The binder covered a largely helical surface of an HPt domain-containing protein from Gammaproteobacteria, running from the target's N-terminal helix across the neighbouring helices and their mix of polar and nonpolar side chains. It was an 80-residue minibinder with two helices. No experiments underlie this account, as both the structures and the binding outcomes are predictions.

Target sequence: MMESSEQRIAALFKSYRDDLPVRIHDLESKWEELKRGWNLPCAAEFDIACHNIAGSAPTFDLPEIGEAARVVERDIKALINGEADFNSAKVNEIDVKMHALRNSLKSSLG

Starting binder: SITKEQIKEMIKMKAETFKQRFLLSKALYELYVEAFLKYLKAGKDPEKVEYFKKMAEKVFRLMVKNLEEFIEIVEELLAQ

Modelled complex:
């Protein structure tokens, strides 16, 4: 049985939207791990996950989520590259941006 | 501290992620083009012709950007 192109598009959108809460939850878990102890392997995984959301979300008509992920990605890249220091002030800044990402999910899907 | 081998592995992971993102946007583009052509050939629903044309154009631009980023990361990997 072949589905129409419209049905296949809707299925891709549904699959992406259904998976996105899990992906953001996993991102939040990685962030909590980094707060317990900064390390480059975990930071690199976090960066890749942020970038993947930032780049994929606009394709599925979720540009606000994409931008919120990009904002977080920018900060984690600066830490990885040594352009900023991992300290309590930076942790608080990223916490705010992680909450904004969570809120963008609620407003976009909700 | 991070080793040269760890850096290379991080870049490999990123390249695979970018490849998958590109392929997904390509698949979506192809579906929008297919829908556009279906309605264009049928000649009965100009609103859907316009909608699927616009969406195909939008996704095409995102697909091209995804390809460019994938090429960049592959070049970075090969420079390691």
């Amino acid at each position: 049985m072949m589905e129409s192109s419209e049905q296949r598009i809707a299925a891709l959108f549904k699959s992406y939207r259904d998976d996105l809460p899990v992906r953001i939850h996993d991102l939040e878990s990685k962030w909590e791990e980094l707060k317990r102890g900064w390390n480059l392997p975990c930071a690199a995984e976090f960066d890749i996950a942020c970038h993947n959301i930032a780049g994929s979300a606009p394709t599925f008509d979720l540009p606000e989520i994409g931008e919120a992920a990009r904002v977080v990605e920018r900060d984690i890249k600066a830490l990885i590259n040594g352009e900023a220091d991992f300290n309590s002030a930076k942790v608080n800044e990223i916490d705010v941006k992680m909450h904004a990402l969570r809120n963008s999910l609620k407003s976009s899907l909700g | 501290s991070i080793t040269k081998e760890q850096i290379k592995e991080m870049i490999k992971m990123k390249a695979e992620t970018f490849k998958q993102r590109f392929l997904l946007s390509k698949a979506l583009y192809e579906l929008y083009v297919e829908a556009f052509l279906k309605y264009l050939k049928a000649g009965k629903d100009p609103e859907k012709v316009e909608y699927f044309k616009k969406m195909a154009e939008k996704v095409f631009r995102l697909m091209v950007k995804n390809l460019e980023e994938f090429i960049e990361i592959v070049e970075e990997l090969l420079a390691q």

Each mutant was compared with the parent sequence, meaning the best design up to that point. All changes were made in the binder.

The first mutant combined M10A and K58G. Met10 had packed against target Ala44, while Lys58 only grazed target Pro58. The pair was predicted to weaken binding. Ala10 made only glancing contact with target Ala44 and Ile48, and Gly58 had no lasting partner. Either the reduced packing or a flexible glycine within the second helix could have been responsible.

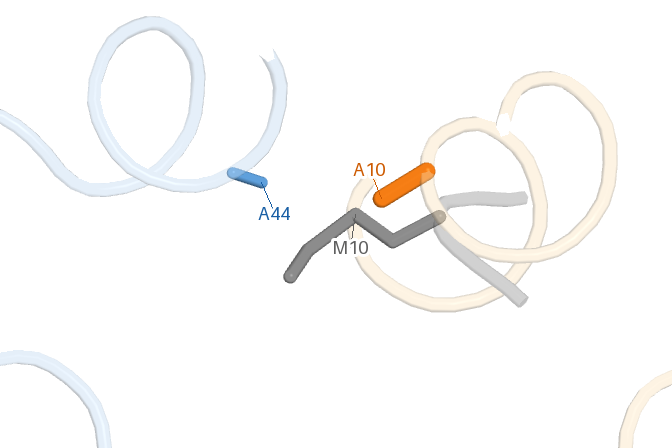
M10A beside target Ala44, with the old side chain in gray, the new one in orange and the target in blue. The close-ups each come from a single predicted structure, whose polar contacts are dashed; the text goes by what most predictions agree on, which may be fewer bonds.

M10I was paired with R21M. Met10 had rested on target Ala44, and Arg21 had brushed target His51 and Asn52. With these included, the binder was expected to outbind the parent sequence by a wide margin, and both were carried forward. Ile10 hardly reached Ala44, but Met21 lay across target Asn52, Gly55 and Ser56. Binder Lys14 also gained a salt bridge to target Asp47, and binder Asn66 a hydrogen bond to the Gly55 backbone. A flexible, uncharged side chain plausibly suited the shallow surface around that glycine, although neither change was tested alone.

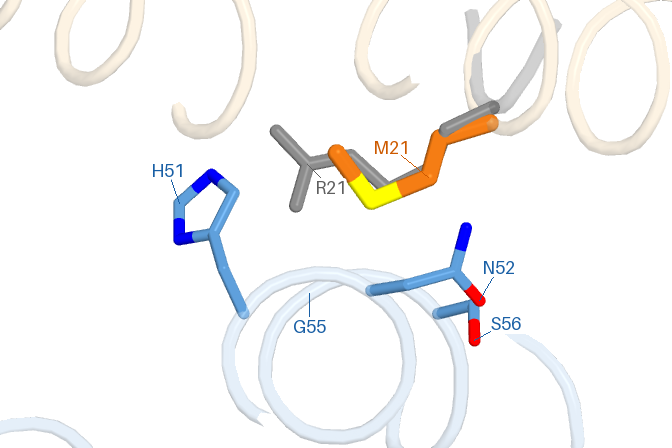
R21M with target His51, Asn52, Gly55 and Ser56.

M13R and E69D replaced a methionine lying on target Glu45 and Ile48 and a glutamate paired with target Arg70. The resulting binder was modelled as about as tight as the parent sequence. Arg13 kept the Ile48 contact and formed a salt bridge with Glu45, while the shorter Asp69 scarcely reached Arg70. One ion pair may have offset the other, or both may have mattered little.

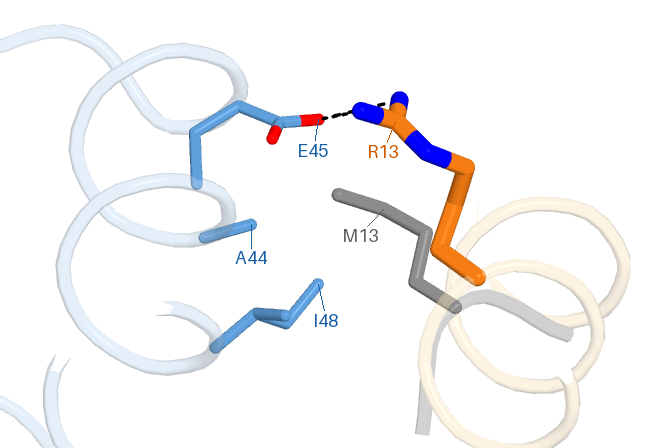
M13R with target Ala44, Glu45 and Ile48.

T17L and L24Y altered Thr17, which sat on target Ile48 and Asn52, and Leu24, which sat on target Phe60. Together they greatly weakened predicted binding. Leu17 held Ile48 but lost Asn52, Tyr24 found no stable contact, and binder Met21 came off target Ser56. Both replacements were larger and may have fitted poorly where the helix lay close to the target.

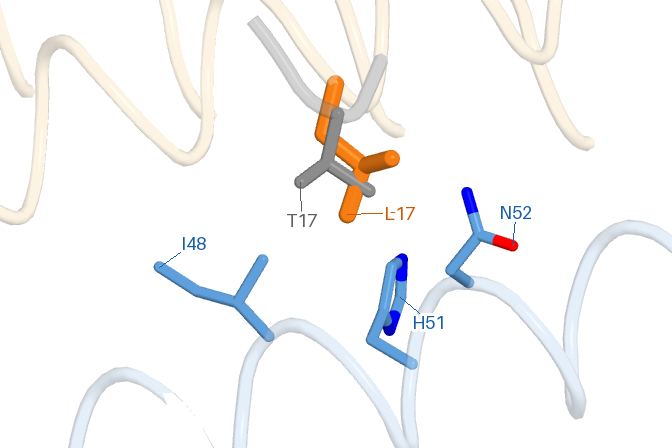
T17L with target Ile48, His51 and Asn52.

Y32A and F52W changed two aromatic residues, Tyr32 against target Ile9 and Phe52 against target Glu6. A binder carrying both was expected to underperform the parent sequence. Ala32 all but lost Ile9, while Trp52 touched both Glu6 and Ile9. The tryptophan may have been an imperfect substitute for the packing removed at position 32.

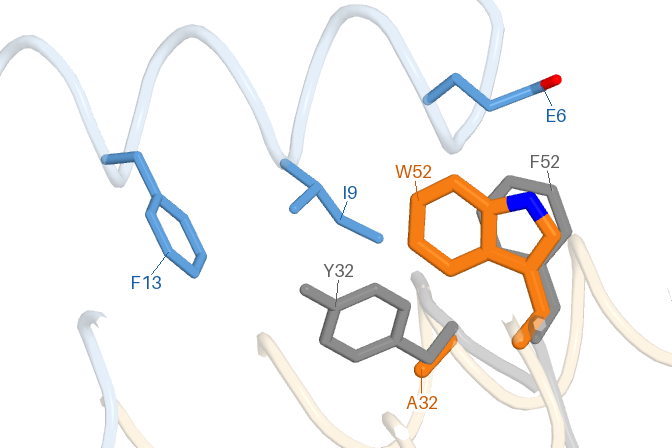
F52W and Y32A with target Glu6, Ile9 and Phe13.

The next mutant carried L31A and N66Q. Leu31 had covered target Arg8 and Ile9, and Asn66 had packed on target Gly55 and hydrogen-bonded to its backbone. Computed binding was about as tight as the parent sequence's. Ala31 still touched Ile9, Gln66 preserved the hydrogen bond, and binder Ala27 now met target Leu12. The bulk of Leu31 appeared dispensable.

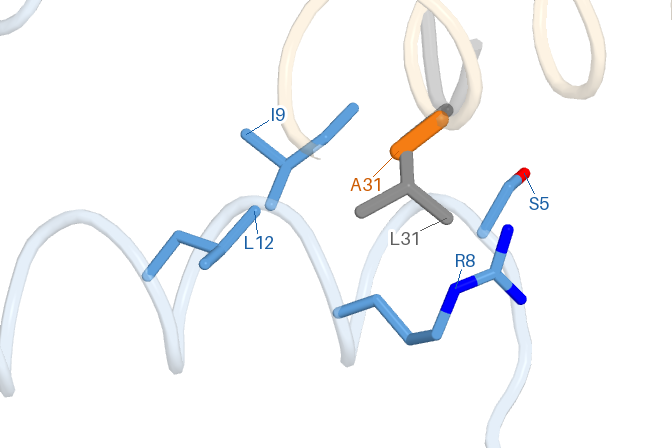
L31A with target Ser5, Arg8, Ile9 and Leu12.

Q6V and L31Q removed a glutamine resting on target Leu40 and the leucine over target Arg8 and Ile9. They left predicted binding essentially unchanged. Val6 only skimmed target Pro41, but binder Ile10 took up contact with Leu40. Gln31 packed along target Ser5, Arg8 and Ile9 and hydrogen-bonded to Arg8, suggesting that this partly polar site could accommodate an amide.

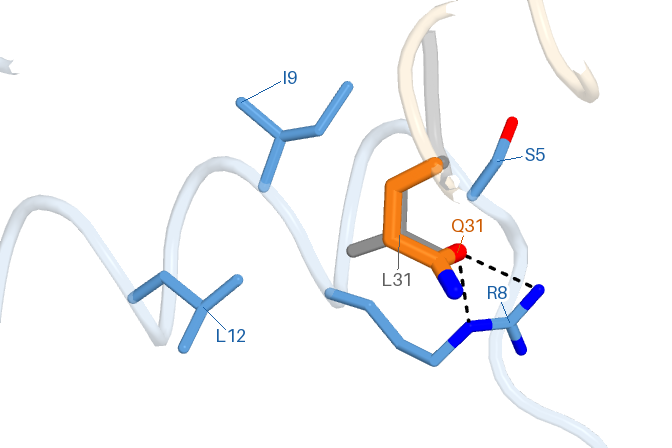
L31Q with target Ser5, Arg8, Ile9 and Leu12.

L28D came with K38V. Leu28 had nestled among target Ile9, Leu12, Phe13 and Phe60, whereas Lys38 had no persistent contact in this parent sequence. With both present, the binder was predicted to fall far behind. Asp28 kept only faint contacts with the cluster, and Val38 grazed target Ser5. The likelier cause was the aspartate, since a carboxylate gives up water at great cost among hydrocarbon side chains.

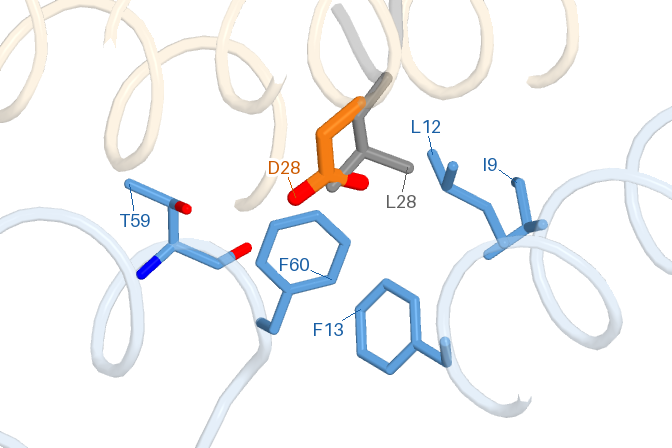
L28D with target Ile9, Leu12, Phe13, Thr59 and Phe60.

L62P and E69Q were evaluated together. Leu62 had packed on target Pro58 and Thr59, and Glu69 had formed a salt bridge with target Arg70. The result was a far looser binder in the prediction. Neither new residue held a contact, the binder shifted on the target, and its salt bridges to target Asp47, Arg8 and Asp61 disappeared. Proline lacks the backbone NH that a helix needs, so Pro62 probably distorted the second helix.

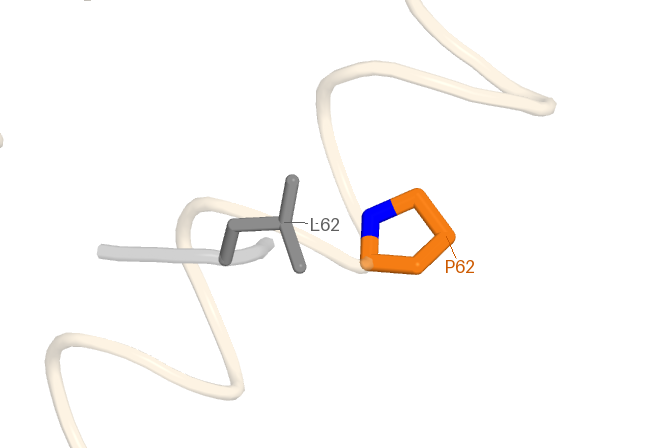
L62P, with the old binder laid onto the new pose and no target residue near enough to draw.

K38N and K58E replaced two lysines, the first without a regular partner and the second paired with target Asp61. Modelled binding stayed about the same. Asn38 brushed target Ser5, and Glu58 made no consistent contact. The Asp61 salt bridge seemed to contribute little, as is common for ion pairs exposed to water.

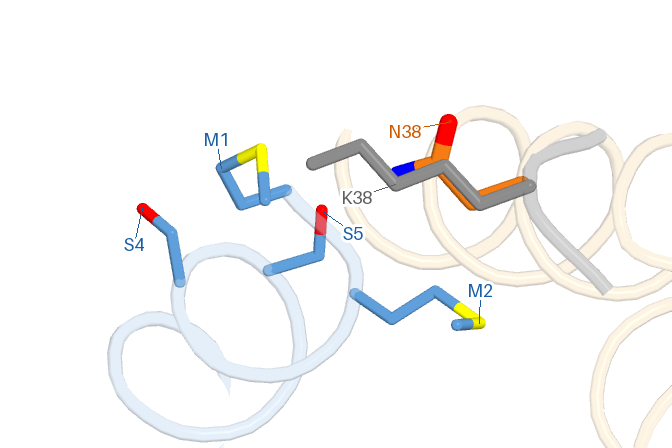
K38N with target Met1, Met2, Ser4 and Ser5.

T17S was combined with L62D. Thr17 had lain against target Ile48 and Asn52, and Leu62 against target Pro58 and Thr59. With both included, the binder was expected to outbind the parent sequence, and this mutant took its place. Ser17 hydrogen-bonded to Asn52, with a backbone hydrogen bond as well, and Asp62 hydrogen-bonded to Thr59 while still packing on it. Binder Ile10 reached target Leu40, and binder Lys58 traded target Asp61 for the Pro58 backbone. Short polar side chains apparently matched these polar partners well, though their separate contributions were unresolved.

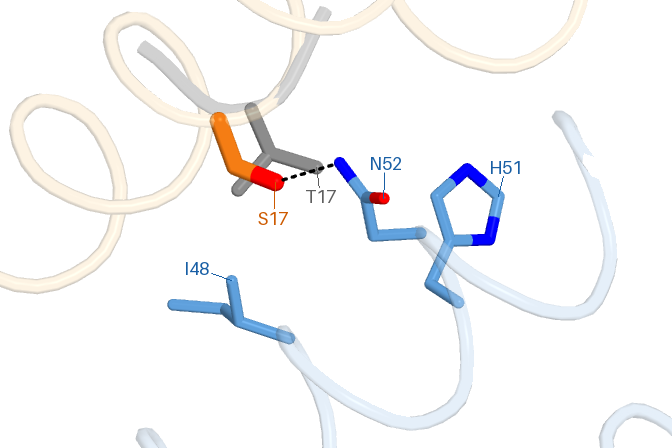
T17S with target Ile48, His51 and Asn52.

L31Q returned, this time with Q80H. Leu31 now spanned target Ser5, Arg8, Ile9 and Leu12, and the terminal Gln80 just reached target Asn81. The mutant was computed to bind about as tightly as the parent sequence. Gln31 again hydrogen-bonded to Arg8 but gave up Leu12, and His80 had no regular contact. Both positions probably lay too near the rim to matter much.

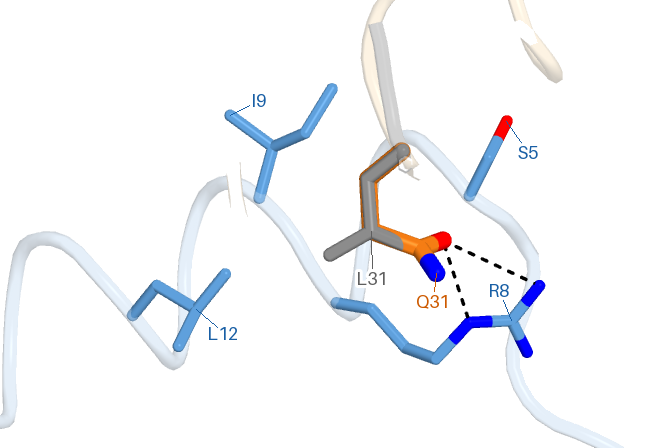
L31Q with target Ser5, Arg8, Ile9 and Leu12.

K14E accompanied L31A. Lys14 had paired with target Asp47 and packed on target Ile48, while Leu31 lay along the target's N-terminal helix. Predicted binding was little changed. Glu14 kept Ile48 but put a like charge near Asp47, and Ala31 retained target Arg8 and Ile9. New packing by binder Leu24, Ala27 and Phe52 may have compensated, but the salt bridge did not look essential.

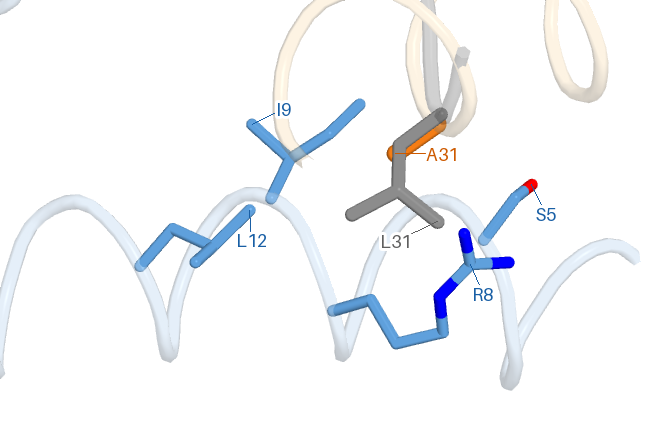
L31A with target Ser5, Arg8, Ile9 and Leu12.

E34P and E76L changed Glu34, which packed on target Ser5, and Glu76, which had no steady partner. A binder containing both was predicted to underperform the parent sequence badly. Pro34 barely met Ser5, and Leu76 stayed unengaged. Well along the helix, binder Ser17 lost its backbone hydrogen bond to target Asn52, and binder Met21 lost Asn52 and Ser56. Those distant losses suggested that proline had disturbed the first helix.

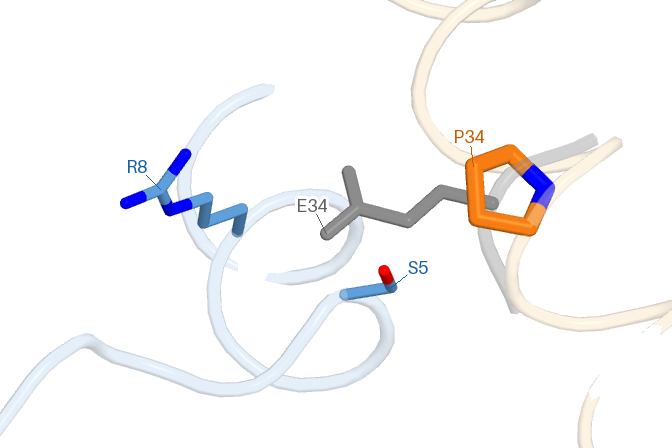
E34P with target Ser5 and Arg8.

Next came F52M and I73Q. Phe52 had leaned on target Glu6, and Ile73 had lightly touched target His51 and Lys77. The resulting binder was about as tight as the parent sequence in the model. Met52 maintained the Glu6 contact, so a ring seemed unnecessary there. Gln73 added a hydrogen bond to target Glu73, perhaps offset by the loss of binder Ser17's backbone bond to target Asn52.

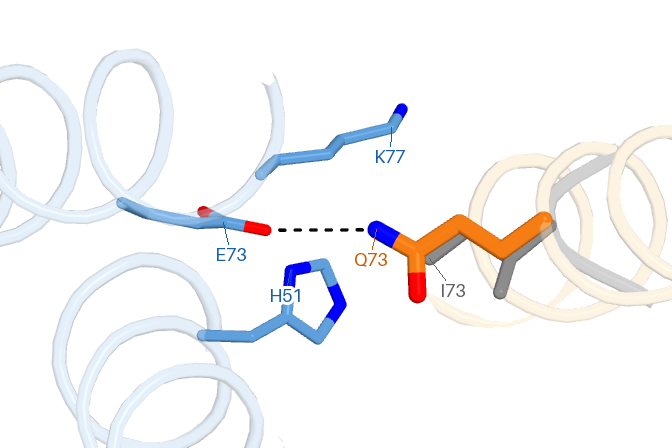
I73Q with target His51, Glu73 and Lys77.

Y32L and Y39A removed two tyrosines, one packed on target Ile9 and the other packed on and hydrogen-bonded to target Glu6. They left expected binding about level. Leu32 still covered Ile9, but Ala39 lost Glu6, as did binder Lys38. Leucine appeared to supply enough nonpolar surface at position 32, and these polar links to Glu6 seemed expendable.

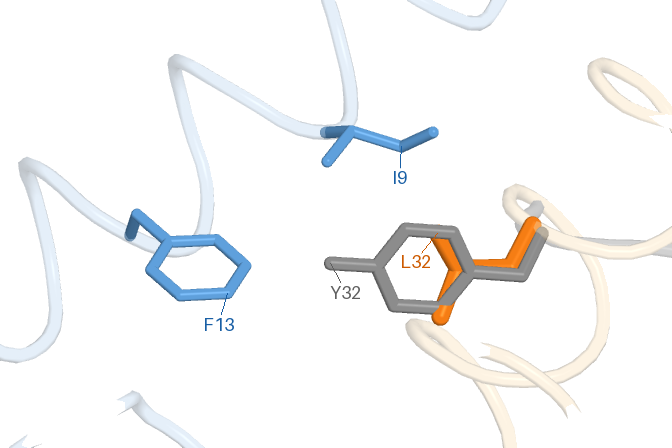
Y32L with target Ile9 and Phe13.

L28Q was tried with Y39L. Leu28 had packed among target Ile9, Leu12, Phe13 and Phe60, and Tyr39 had engaged target Glu6. With these changes, the binder was expected to trail the parent sequence by a long way. Gln28 hydrogen-bonded to target Thr59 and kept Leu12 and Phe60, but lost Ile9 and Phe13. Leu39 made no lasting contact. Because losing Tyr39 had just been tolerated, Gln28 was the stronger suspect, its hydrogen bonds probably a poor exchange for nonpolar packing.

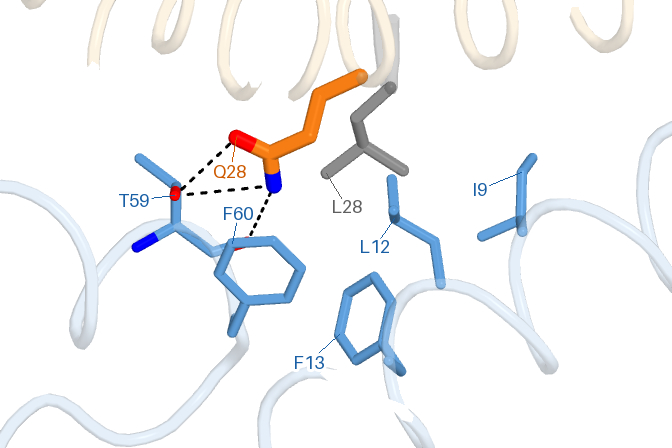
L28Q with target Ile9, Leu12, Phe13, Thr59 and Phe60.

A27N and E76G were assessed together. Ala27 had only skimmed target Leu12, and Glu76 had held no contact. The mutant's predicted binding matched the parent sequence's closely. Asn27 likewise skimmed Leu12, and Gly76 touched nothing consistently. Glycine may have been harmless so near the end of the helix.

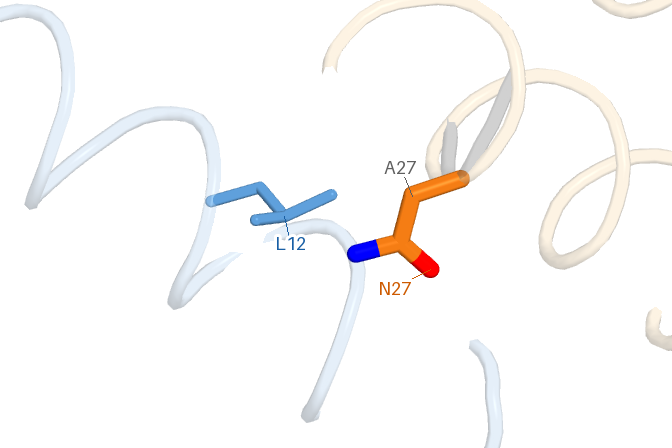
A27N beside target Leu12.

M21D and E34L replaced the methionine across target Asn52, Gly55 and Ser56 and the glutamate on target Ser5. The pair sharply weakened predicted binding. Asp21 kept Ser56 and formed a salt bridge with target Arg23, but left Asn52 and Gly55, while Leu34 hardly touched Ser5. Contacts near the binder's N-terminus also rearranged. The salt bridge plausibly failed to repay the lost methionine packing, although Leu34 may have shared the blame.

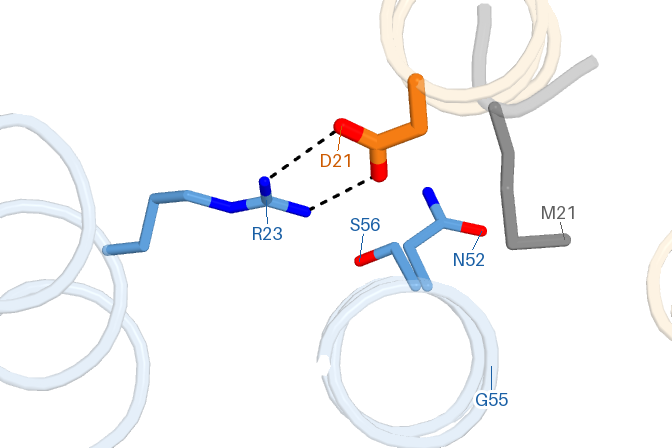
M21D with target Arg23, Asn52, Gly55 and Ser56.

The best design overall carried M10I, R21M, T17S and L62D. It was predicted to bind far better than the starting binder, with a confidently modelled interface.

Final binder: SITKEQIKEIIKMKAESFKQMFLLSKALYELYVEAFLKYLKAGKDPEKVEYFKKMAEKVFRDMVKNLEEFIEIVEELLAQ

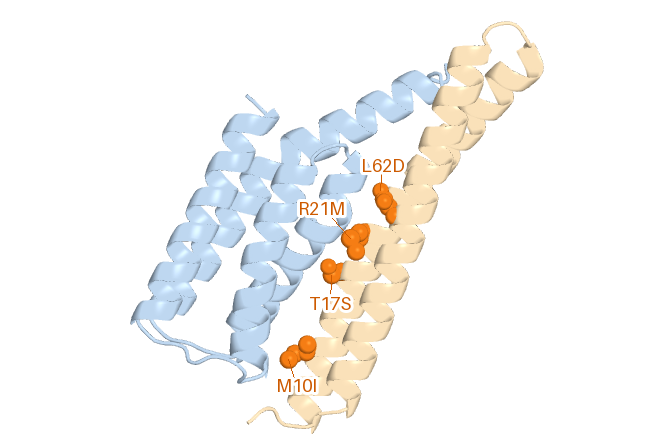
The whole final complex, with the target in pale blue, the binder in pale orange and side chains differing from the start as orange spheres.

Taken together, the predictions favored a nonpolar anchor with short polar contacts nearby, though every inference rested on paired changes. The anchor was binder Leu28 among target Ile9, Leu12, Phe13 and Phe60, flanked by Leu24 on Phe60 and a sizeable hydrophobic residue at binder position 32 on Ile9. Further along, they favored methionine at binder position 21 over target Asn52, Gly55 and Ser56, serine at 17 bonded to Asn52, and aspartate at 62 bonded to target Thr59. Binder Ile10 on target Leu40 extended the interface. Binder positions 31 and 39 were permissive, and individual salt bridges at the rim seemed to count for little. The predictions disfavored mutants with a polar or charged residue at binder position 28, aspartate at 21, larger side chains at 17 and 24 together, or proline within either helix.